Mutating a helical minibinder against a methylated-DNA–protein-cysteine methyltransferase

The binder covered a largely hydrophobic surface formed by two target helices, the neighbouring loops and the C-terminal tail. The target was a methylated-DNA–protein-cysteine methyltransferase from the Bacteroidota/Chlorobiota group, and the binder a three-helix protein of 75 residues. All structures and changes in binding described here were computed, and none was measured.

Target sequence: MTETIFYKGIVKSPVGNLEITATDKGVRRIEFLDEPITRIYEMNSQVQKCKQQLQEYFKGTRKLFTIDLDLQGTEFQKLVWMSLLTIPYAVTVSYKFIAKMVGDPNAVRAVGMANNKNNIPIIIPCHRIVGNKGSLTGYAGGLWRKDWLINHELEYSNSEKQLNLF

Starting binder: MLDDRELFIELFRSSWEYMLAIAESQGLRGVAEPIIDRYYEIGEEDYKKSGGTDEILKAFVEFMRELREEFKRQQ

Folding the sequences together gives this model.
């Protein structure tokens, strides 16, 4: 099989509309949209499951995803994204911690670049990586979305403070 | 009803289980293995720096040791 079939769906959320793109193998992309979309998309089971779980996440009732992913990227990008998947709900880590996890503690800038190229935000939690003293130093969807997602998770975590591990 | 330590460990365990499921389905076990090893190493270092008294770090190190052993058995 050399041709890939893409399925799409839309999820409305407090951070704007989200466009889901999936293959039969799993979700390949979640894209933040700043404008309304009225198009009707053809969904598969991967898109339907992702839409449902994102809706539950935004309601505060889901802290963990079980969605299949179809990762596309370089080896280094995948190493960063897989490291991000280990960061639990309502926890943040430093760029330096992720650089250590990818095996090069000096690769902080490269980690930041890979984090910003994350094709599947929220599920691969690129919003949970923060800079010095918890600063929000970048996010492909905009810093207001990163801030919103971090505070959303804190609100539903029963934690009074952000946990900073490592 | 869980305190912050218990909730953290449960969410941490579940996040690792998801990452490993993705690693399996995407053929990325080779990517996951060194991440497990590095987490374990960092956890052991931080536990030693605490003087061996930090209960959260102790639970973290125990979890990572078990995870590493289970991951190797599934090869």
């Amino acid at each position: 099989m050399t041709e890939t079939i893409f399925y799409k769906g839309i999820v409305k959320s407090p951070v704007g509309n989200l466009e889901i793109t999936a293959t039969d193998k799993g979700v390949r992309r979640i894209e933040f949209l700043d404008e309304p979309i009225t198009r009707i998309y053809e969904m598969n089971s991967q898109v339907q499951k992702c839409k449902q779980q994102l809706q539950e996440y935004f309601k505060g009732t889901r802290k963990l995803f079980t969605i299949d992913l179809d990762l596309q990227g370089t080896e280094f990008q995948k190493l960063v994204w897989m490291s991000l998947l280990t960061i639990p709900y309502a926890v943040t880590v430093s760029y330096k911690f992720i650089a250590k996890m990818v095996g090069d503690p000096n690769a902080v800038r490269a980690v930041g670049m890979a984090n910003n190229k994350n094709n599947i935000p929220i599920i691969i939690p690129c919003h949970r990586i923060v800079g010095n003293k918890g600063s929000l130093t970048g996010y492909a969807g905009g810093l207001w979305r990163k801030d919103w997602l971090i505070n959303h998770e804190l609100e539903y975590s029963n934690s009074e403070k952000q946990l900073n591990l490592f | 009803m869980l305190d912050d330590r218990e909730l953290f460990i449960e969410l941490f365990r579940s996040s690792w289980e998801y990452m490993l499921a993705i690693a399996e389905s995407q053929g990325l076990r080779g990517v996951a293995e060194p991440i497990i090893d590095r987490y374990y190493e960092i956890g052991e270092e931080d536990y030693k720096k605490s003087g061996g008294t930090d209960e959260i770090l102790k639970a973290f190190v125990e979890f990572m040791r078990e995870l590493r052993e289970e991951f190797k058995r599934q090869q």

The binder's first helix ran from the target's tail, past Pro88, and along the loop from Lys63 to Leu71. Its second crossed target Leu79 and Met82 to reach Phe97 and Met101, while its third touched only the tail. Each mutant was made from, and compared with, the best design so far, called the incumbent.

1. The binder was modified by Phe8→Trp, and its predicted affinity held steady. In the first helix, Phe8 had rested against target Val91, Leu163 and Leu165. The larger indole kept Val91 and Leu163 but traded Leu165 for Ala90, apparently an even exchange of nonpolar surface. Phe8 stayed.

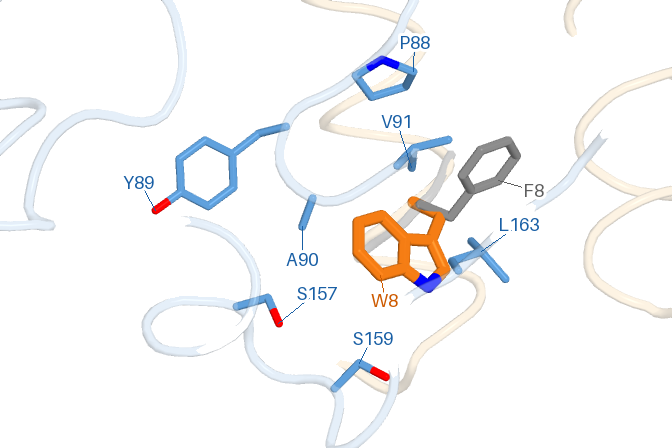
Phe8→Trp near target Ala90, Val91 and Leu163, with the old side chain in gray, the new one in orange and target residues in blue. Throughout, dashed lines are the polar contacts of just the one model drawn; the text counts only contacts that most of the models share.

2. With Gly43→Val, predicted binding improved over the incumbent. Gly43, in the second helix, had made no steady contact, whereas valine reached Phe166 at the target's C-terminus. Binder Trp16 also gained target Met101, and Arg38 gained contact and a backbone hydrogen bond with Val102, although Tyr39 lost its contact and hydrogen bond with Thr86. The added nonpolar surface may have helped, as may replacing a flexible glycine within a helix. This mutant became the incumbent.

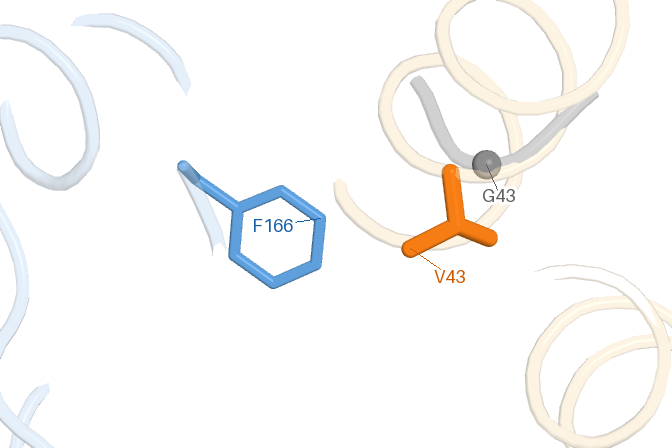
Gly43→Val beside target Phe166.

3. If Tyr39→Phe was made, the binder was expected to bind equally well. Without the hydroxyl, this second-helix ring kept target Phe97 and Met101 and lost Phe166. The hydrogen bond to Thr86 was already absent in the incumbent, which may explain why the hydroxyl was dispensable. Tyr39 was retained.

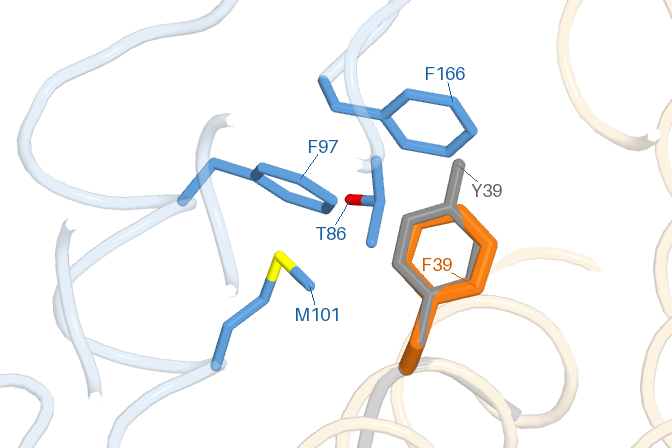
Tyr39→Phe with target Thr86, Phe97, Met101 and Phe166.

4. Benchmarked against the incumbent, the Ser25→Lys mutant ranked equally for predicted binding. Ser25, late in the first helix, had no steady partner, and lysine formed a salt bridge with target Asp68. Binder Ile22 meanwhile gained Asp68 and lost Leu85. Charge pairs at an interface's edge often barely repay the cost of shedding water, which may have applied here. The mutation was not kept.

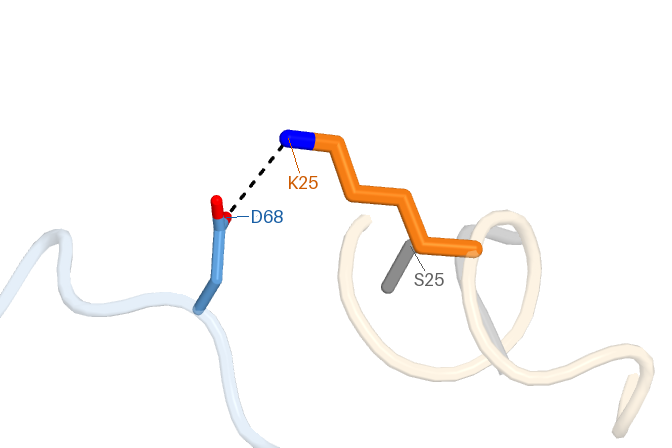
Ser25→Lys beside target Asp68.

5. The complex with the Val31→His mutant was modelled to be as tight as the incumbent's. Histidine preserved this second-helix position's contacts with target Leu79 and Met82 and added a hydrogen bond to Glu75. Binder Ile22 lost Met82 and Ile35 lost Ser83, however, perhaps offsetting the polar gain. Val31 stayed.

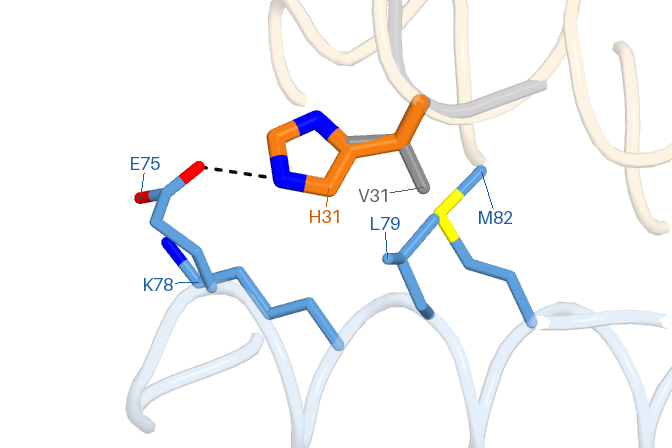
Val31→His with target Glu75, Leu79 and Met82.

6. Val31→Ser was introduced at the same site, and predicted affinity was essentially unchanged. The small polar side chain still touched target Met82 but no longer Leu79, and binder Ile22 and Ile35 lost the same partners as with histidine. Valine's contact with Leu79 therefore seemed to contribute little. The incumbent stood.

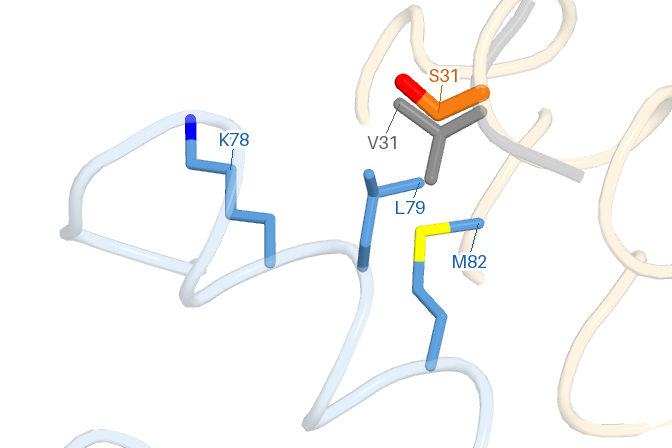
Val31→Ser near target Lys78, Leu79 and Met82.

7. With Phe8→Leu, computed binding stayed level with the incumbent. Leucine held target Leu165 but gave up Val91 and Leu163. Along the same helix, binder Phe12 gained Leu165, and Leu11 and Ser15 gained Pro88, possibly in compensation. Taken with the tryptophan result, this suggested that position 8 accepted hydrophobic side chains of quite different sizes. Phenylalanine remained.

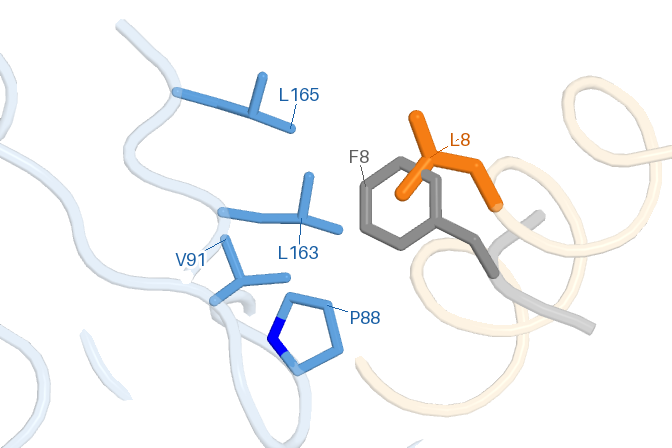
Phe8→Leu with target Pro88, Val91, Leu163 and Leu165.

8. Given Ser14→Phe, the binder was predicted to bind about as well as before. Serine in the first helix had touched target Leu64, and the much larger ring found no further partner. There was evidently room for it, but presumably no pocket to bury it in. Ser14 was kept.

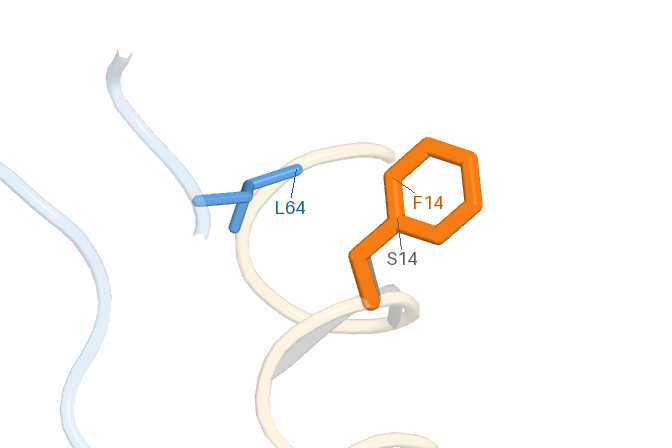
Ser14→Phe beside target Leu64.

9. Set against the incumbent, the Ile42→Glu mutant came out even in predicted binding. Ile42, in the second helix, had lain against target Phe97 and Lys100. Glutamate kept Phe97, added Met101 and made a salt bridge with Lys100, while contacts were lost elsewhere, including that of binder Trp16 with Met101. The site seemed to suit either a nonpolar group or an acid paired with the lysine. Ile42 stayed.

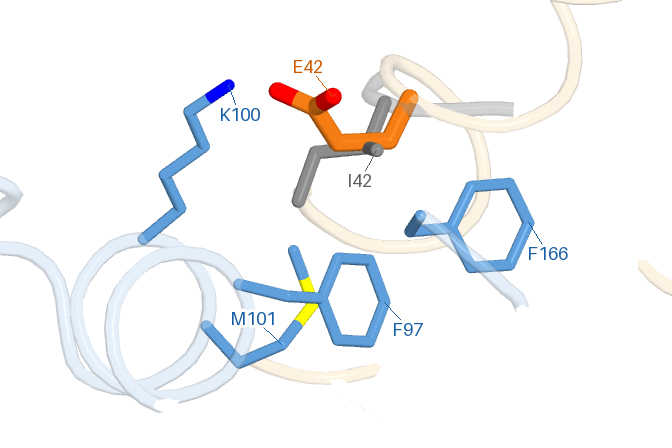
Ile42→Glu with target Phe97, Lys100 and Met101.

10. The Val31→Leu mutant was computed to hold the target as tightly as the incumbent did. Leucine kept target Leu79 and Met82 and extended to Glu75, while binder Ile22 again lost Met82 and Ile35 lost Ser83. With histidine, serine and leucine all tolerated, this looked like a permissive edge position. Valine remained.

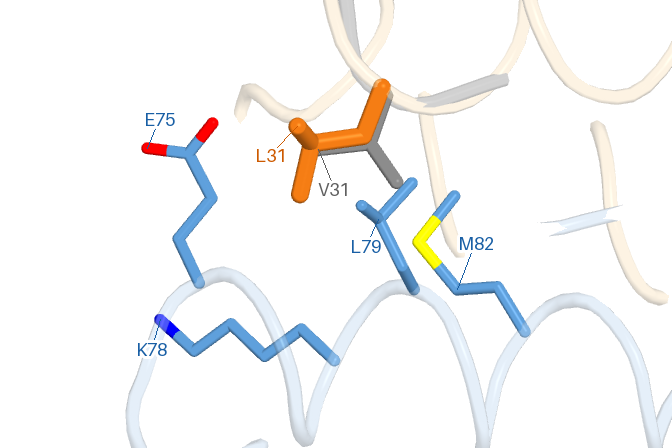
Val31→Leu with target Glu75, Leu79 and Met82.

11. The binder was altered by Gln26→Leu, and its modelled affinity held steady. At the end of the first helix, glutamine had hydrogen-bonded to the backbone of target Leu69 and Leu71 and touched Asp70. Leucine could not make those bonds but lay against both target leucines, so hydrophobic contact plausibly substituted for polar pairing. Gln26 was retained.

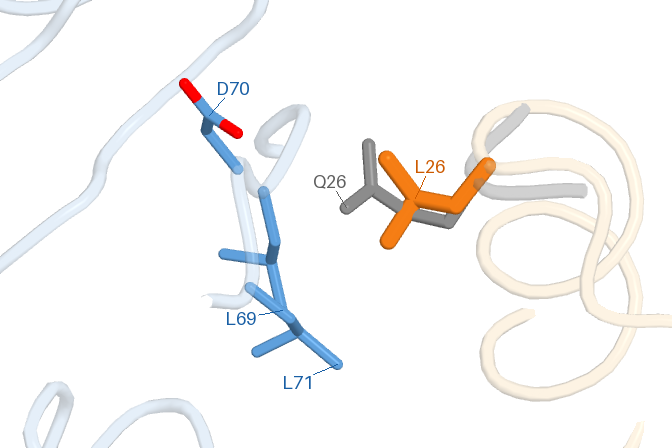
Gln26→Leu with target Leu69, Asp70 and Leu71.

12. With Ser15→Leu, predicted binding deteriorated sharply relative to the incumbent. Ser15, midway along the first helix, had sat against target Thr86, whereas leucine contacted Leu64 and Pro88 instead. The surrounding binder residues lost partners: Ser14 lost Leu64, Trp16 lost Met101 and Tyr18 lost Leu85. The likeliest reading was that leucine was too bulky for this close approach and displaced the helix, which new contacts with the target's tail did not make up for. The mutant was discarded.

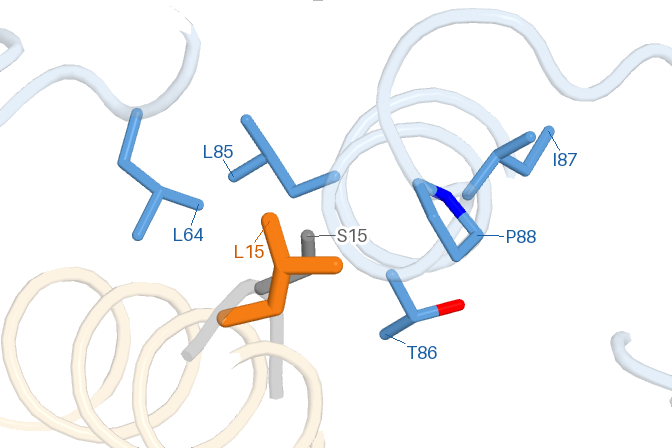
Ser15→Leu with target Leu64, Leu85, Thr86 and Pro88.

13. If Leu11→Ile was made, the binder was expected to bind just as well. Leu11, in the first helix, had leaned on target Lys63 and Leu64, and its β-branched isomer touched Pro88 instead. One loop contact was apparently as good as the other. Leu11 stayed.

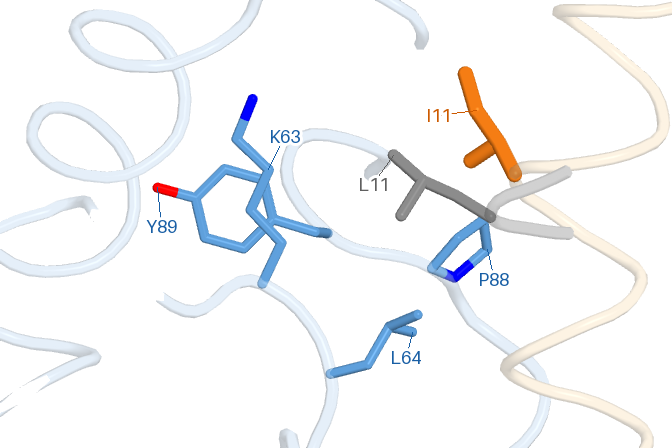
Leu11→Ile with target Lys63, Leu64 and Pro88.

14. Compared with the incumbent, the Met19→Leu mutant ranked the same for predicted binding. This first-helix methionine had covered target Met82, Leu85 and Thr86. The shorter leucine lost Thr86, and some contacts shifted near the target's Lys100 and Met101. It still covered Met82 and Leu85, which probably preserved the position's hydrophobic role. Met19 was kept.

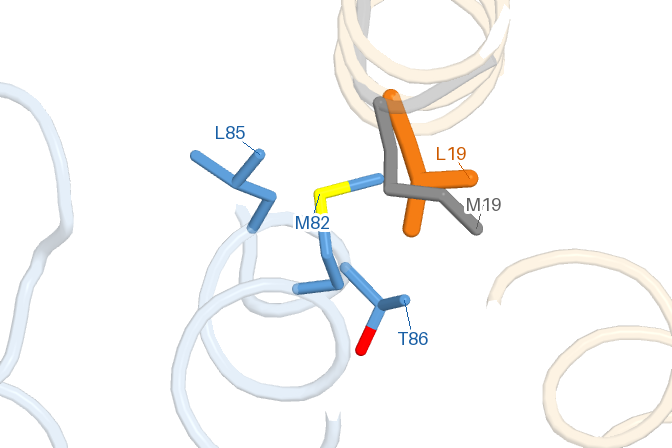
Met19→Leu with target Met82, Leu85 and Thr86.

15. The complex with the Asp4→Leu mutant was predicted to be as tight as the incumbent's. Near the binder's N-terminus, aspartate had touched Asn158 in the target's tail, while leucine only grazed Lys161. This polar, peripheral stretch seemed to offer a hydrophobic side chain little. Asp4 remained.

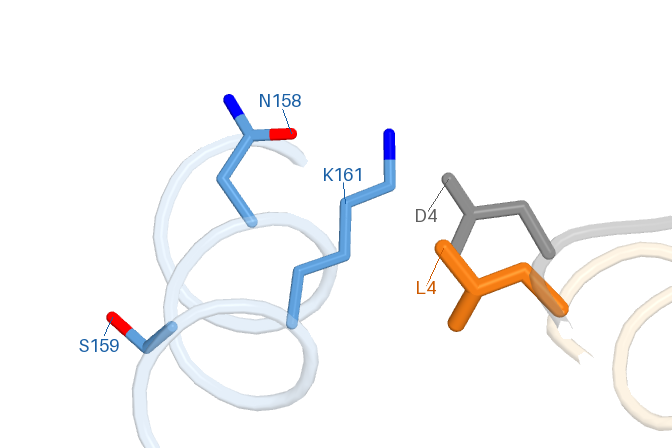
Asp4→Leu near target Asn158, Ser159 and Lys161.

16. Leu11→Thr was introduced, and computed affinity stayed about the same. Threonine gave up target Lys63 and Leu64 and merely brushed Pro88, while binder Ser15 gained Pro88 and Phe8 lost Val91. As with isoleucine, leaving those loop residues carried no evident cost, so position 11 appeared to bear little load. The incumbent was unchanged.

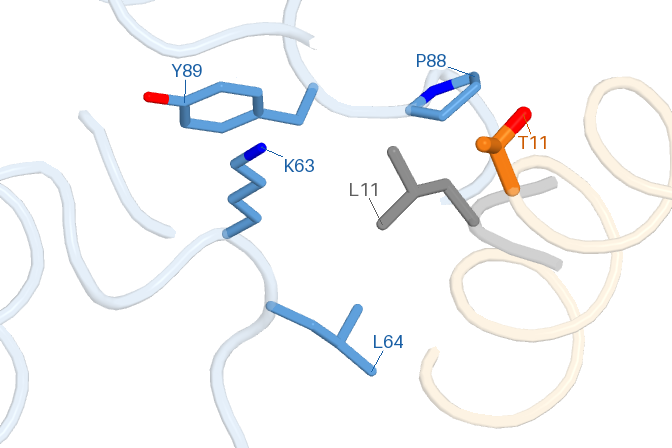
Leu11→Thr with target Lys63, Leu64 and Pro88.

17. With Arg38→Asn, predicted binding improved over the incumbent. In the second helix, arginine had stretched across target Met101, Val102 and Gly103, hydrogen-bonding to the backbone of Met101 and Val102. Asparagine kept only the contact and bond with Met101. Binder Ile42 moved from Phe97 to Met101, Phe12 took over Phe166 from Val43 and Leu57, and Asp4 gained a hydrogen bond to Asn158. These contacts did not clearly explain the gain, though a short, neutral side chain may have been cheaper to immobilise, or better placed near the positive Lys100. This mutant became the incumbent.

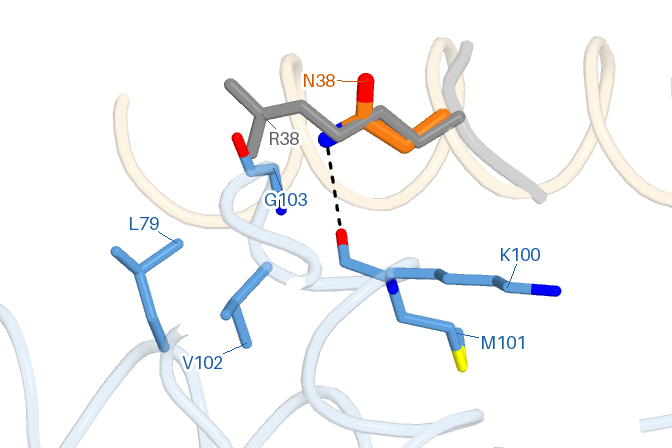
Arg38→Asn with target Lys100, Met101, Val102 and Gly103.

18. When Ser25→Lys was made on this new background, the binder was expected to bind equally well. Where serine had no steady contact, lysine again formed a salt bridge with target Asp68 and also lay against it. Binder Ile22 again lost Leu85, and Asp4 lost its hydrogen bond to Asn158. On neither background did the charge pair bring a net predicted gain, and Ser25 stayed.

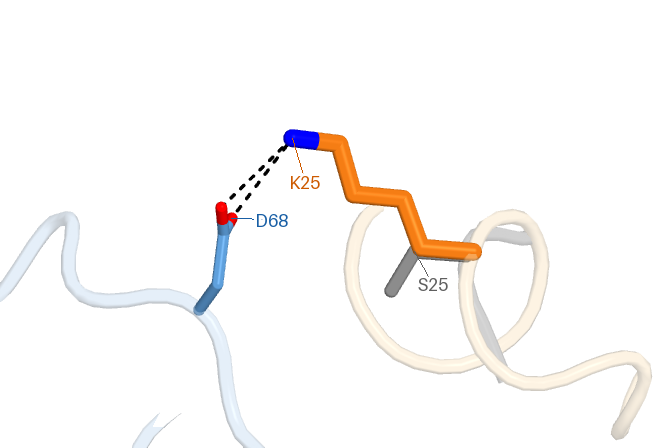
Ser25→Lys with target Asp68.

The best design overall carried Gly43→Val/Arg38→Asn. It was predicted to bind far better than the starting binder, and its interface was modelled with confidence.

Final binder: MLDDRELFIELFRSSWEYMLAIAESQGLRGVAEPIIDNYYEIVEEDYKKSGGTDEILKAFVEFMRELREEFKRQQ

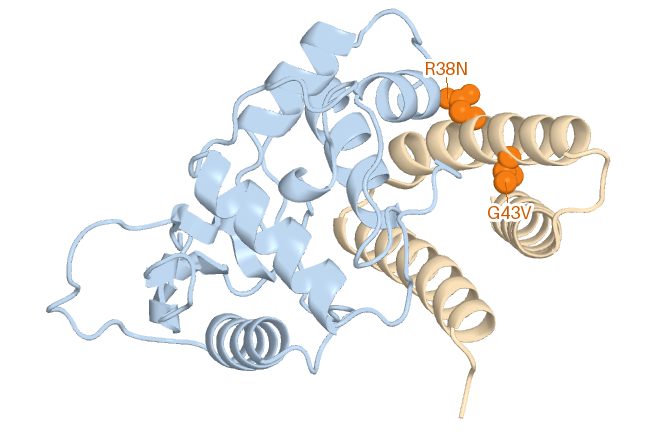
The whole final complex, with the target in pale blue, the binder in pale orange and the side chains that differ from the start as orange spheres.

For this target, the predictions favored hydrophobic cover over Leu79, Met82, Leu85 and Thr86, supplied by binder Trp16, Met19, Ile22 and Ile35. Binder Tyr18 lay against target Phe65 to Ile67, Leu85 and Ile123, and hydrogen-bonded to the Ile67 backbone. Of these positions only 19 was varied, and it accepted leucine, so the importance of the others was inferred from the structures. Around target Phe97, Lys100 and Met101, either tyrosine or phenylalanine served at binder position 39, and either isoleucine or glutamate at 42.

The clearest preferences were for a small serine at 15, a short, neutral hydrogen-bonding asparagine at 38, and valine over glycine at 43. Val43 no longer touched the target in the final model, so its benefit may have been partly structural. The change to avoid was bulk at position 15, where leucine caused the only large predicted loss. Positions 4, 8, 11, 14, 25, 26 and 31 tolerated every replacement tried, and neither larger nonpolar groups there nor new polar links to target Asp68 or Glu75 improved predicted binding.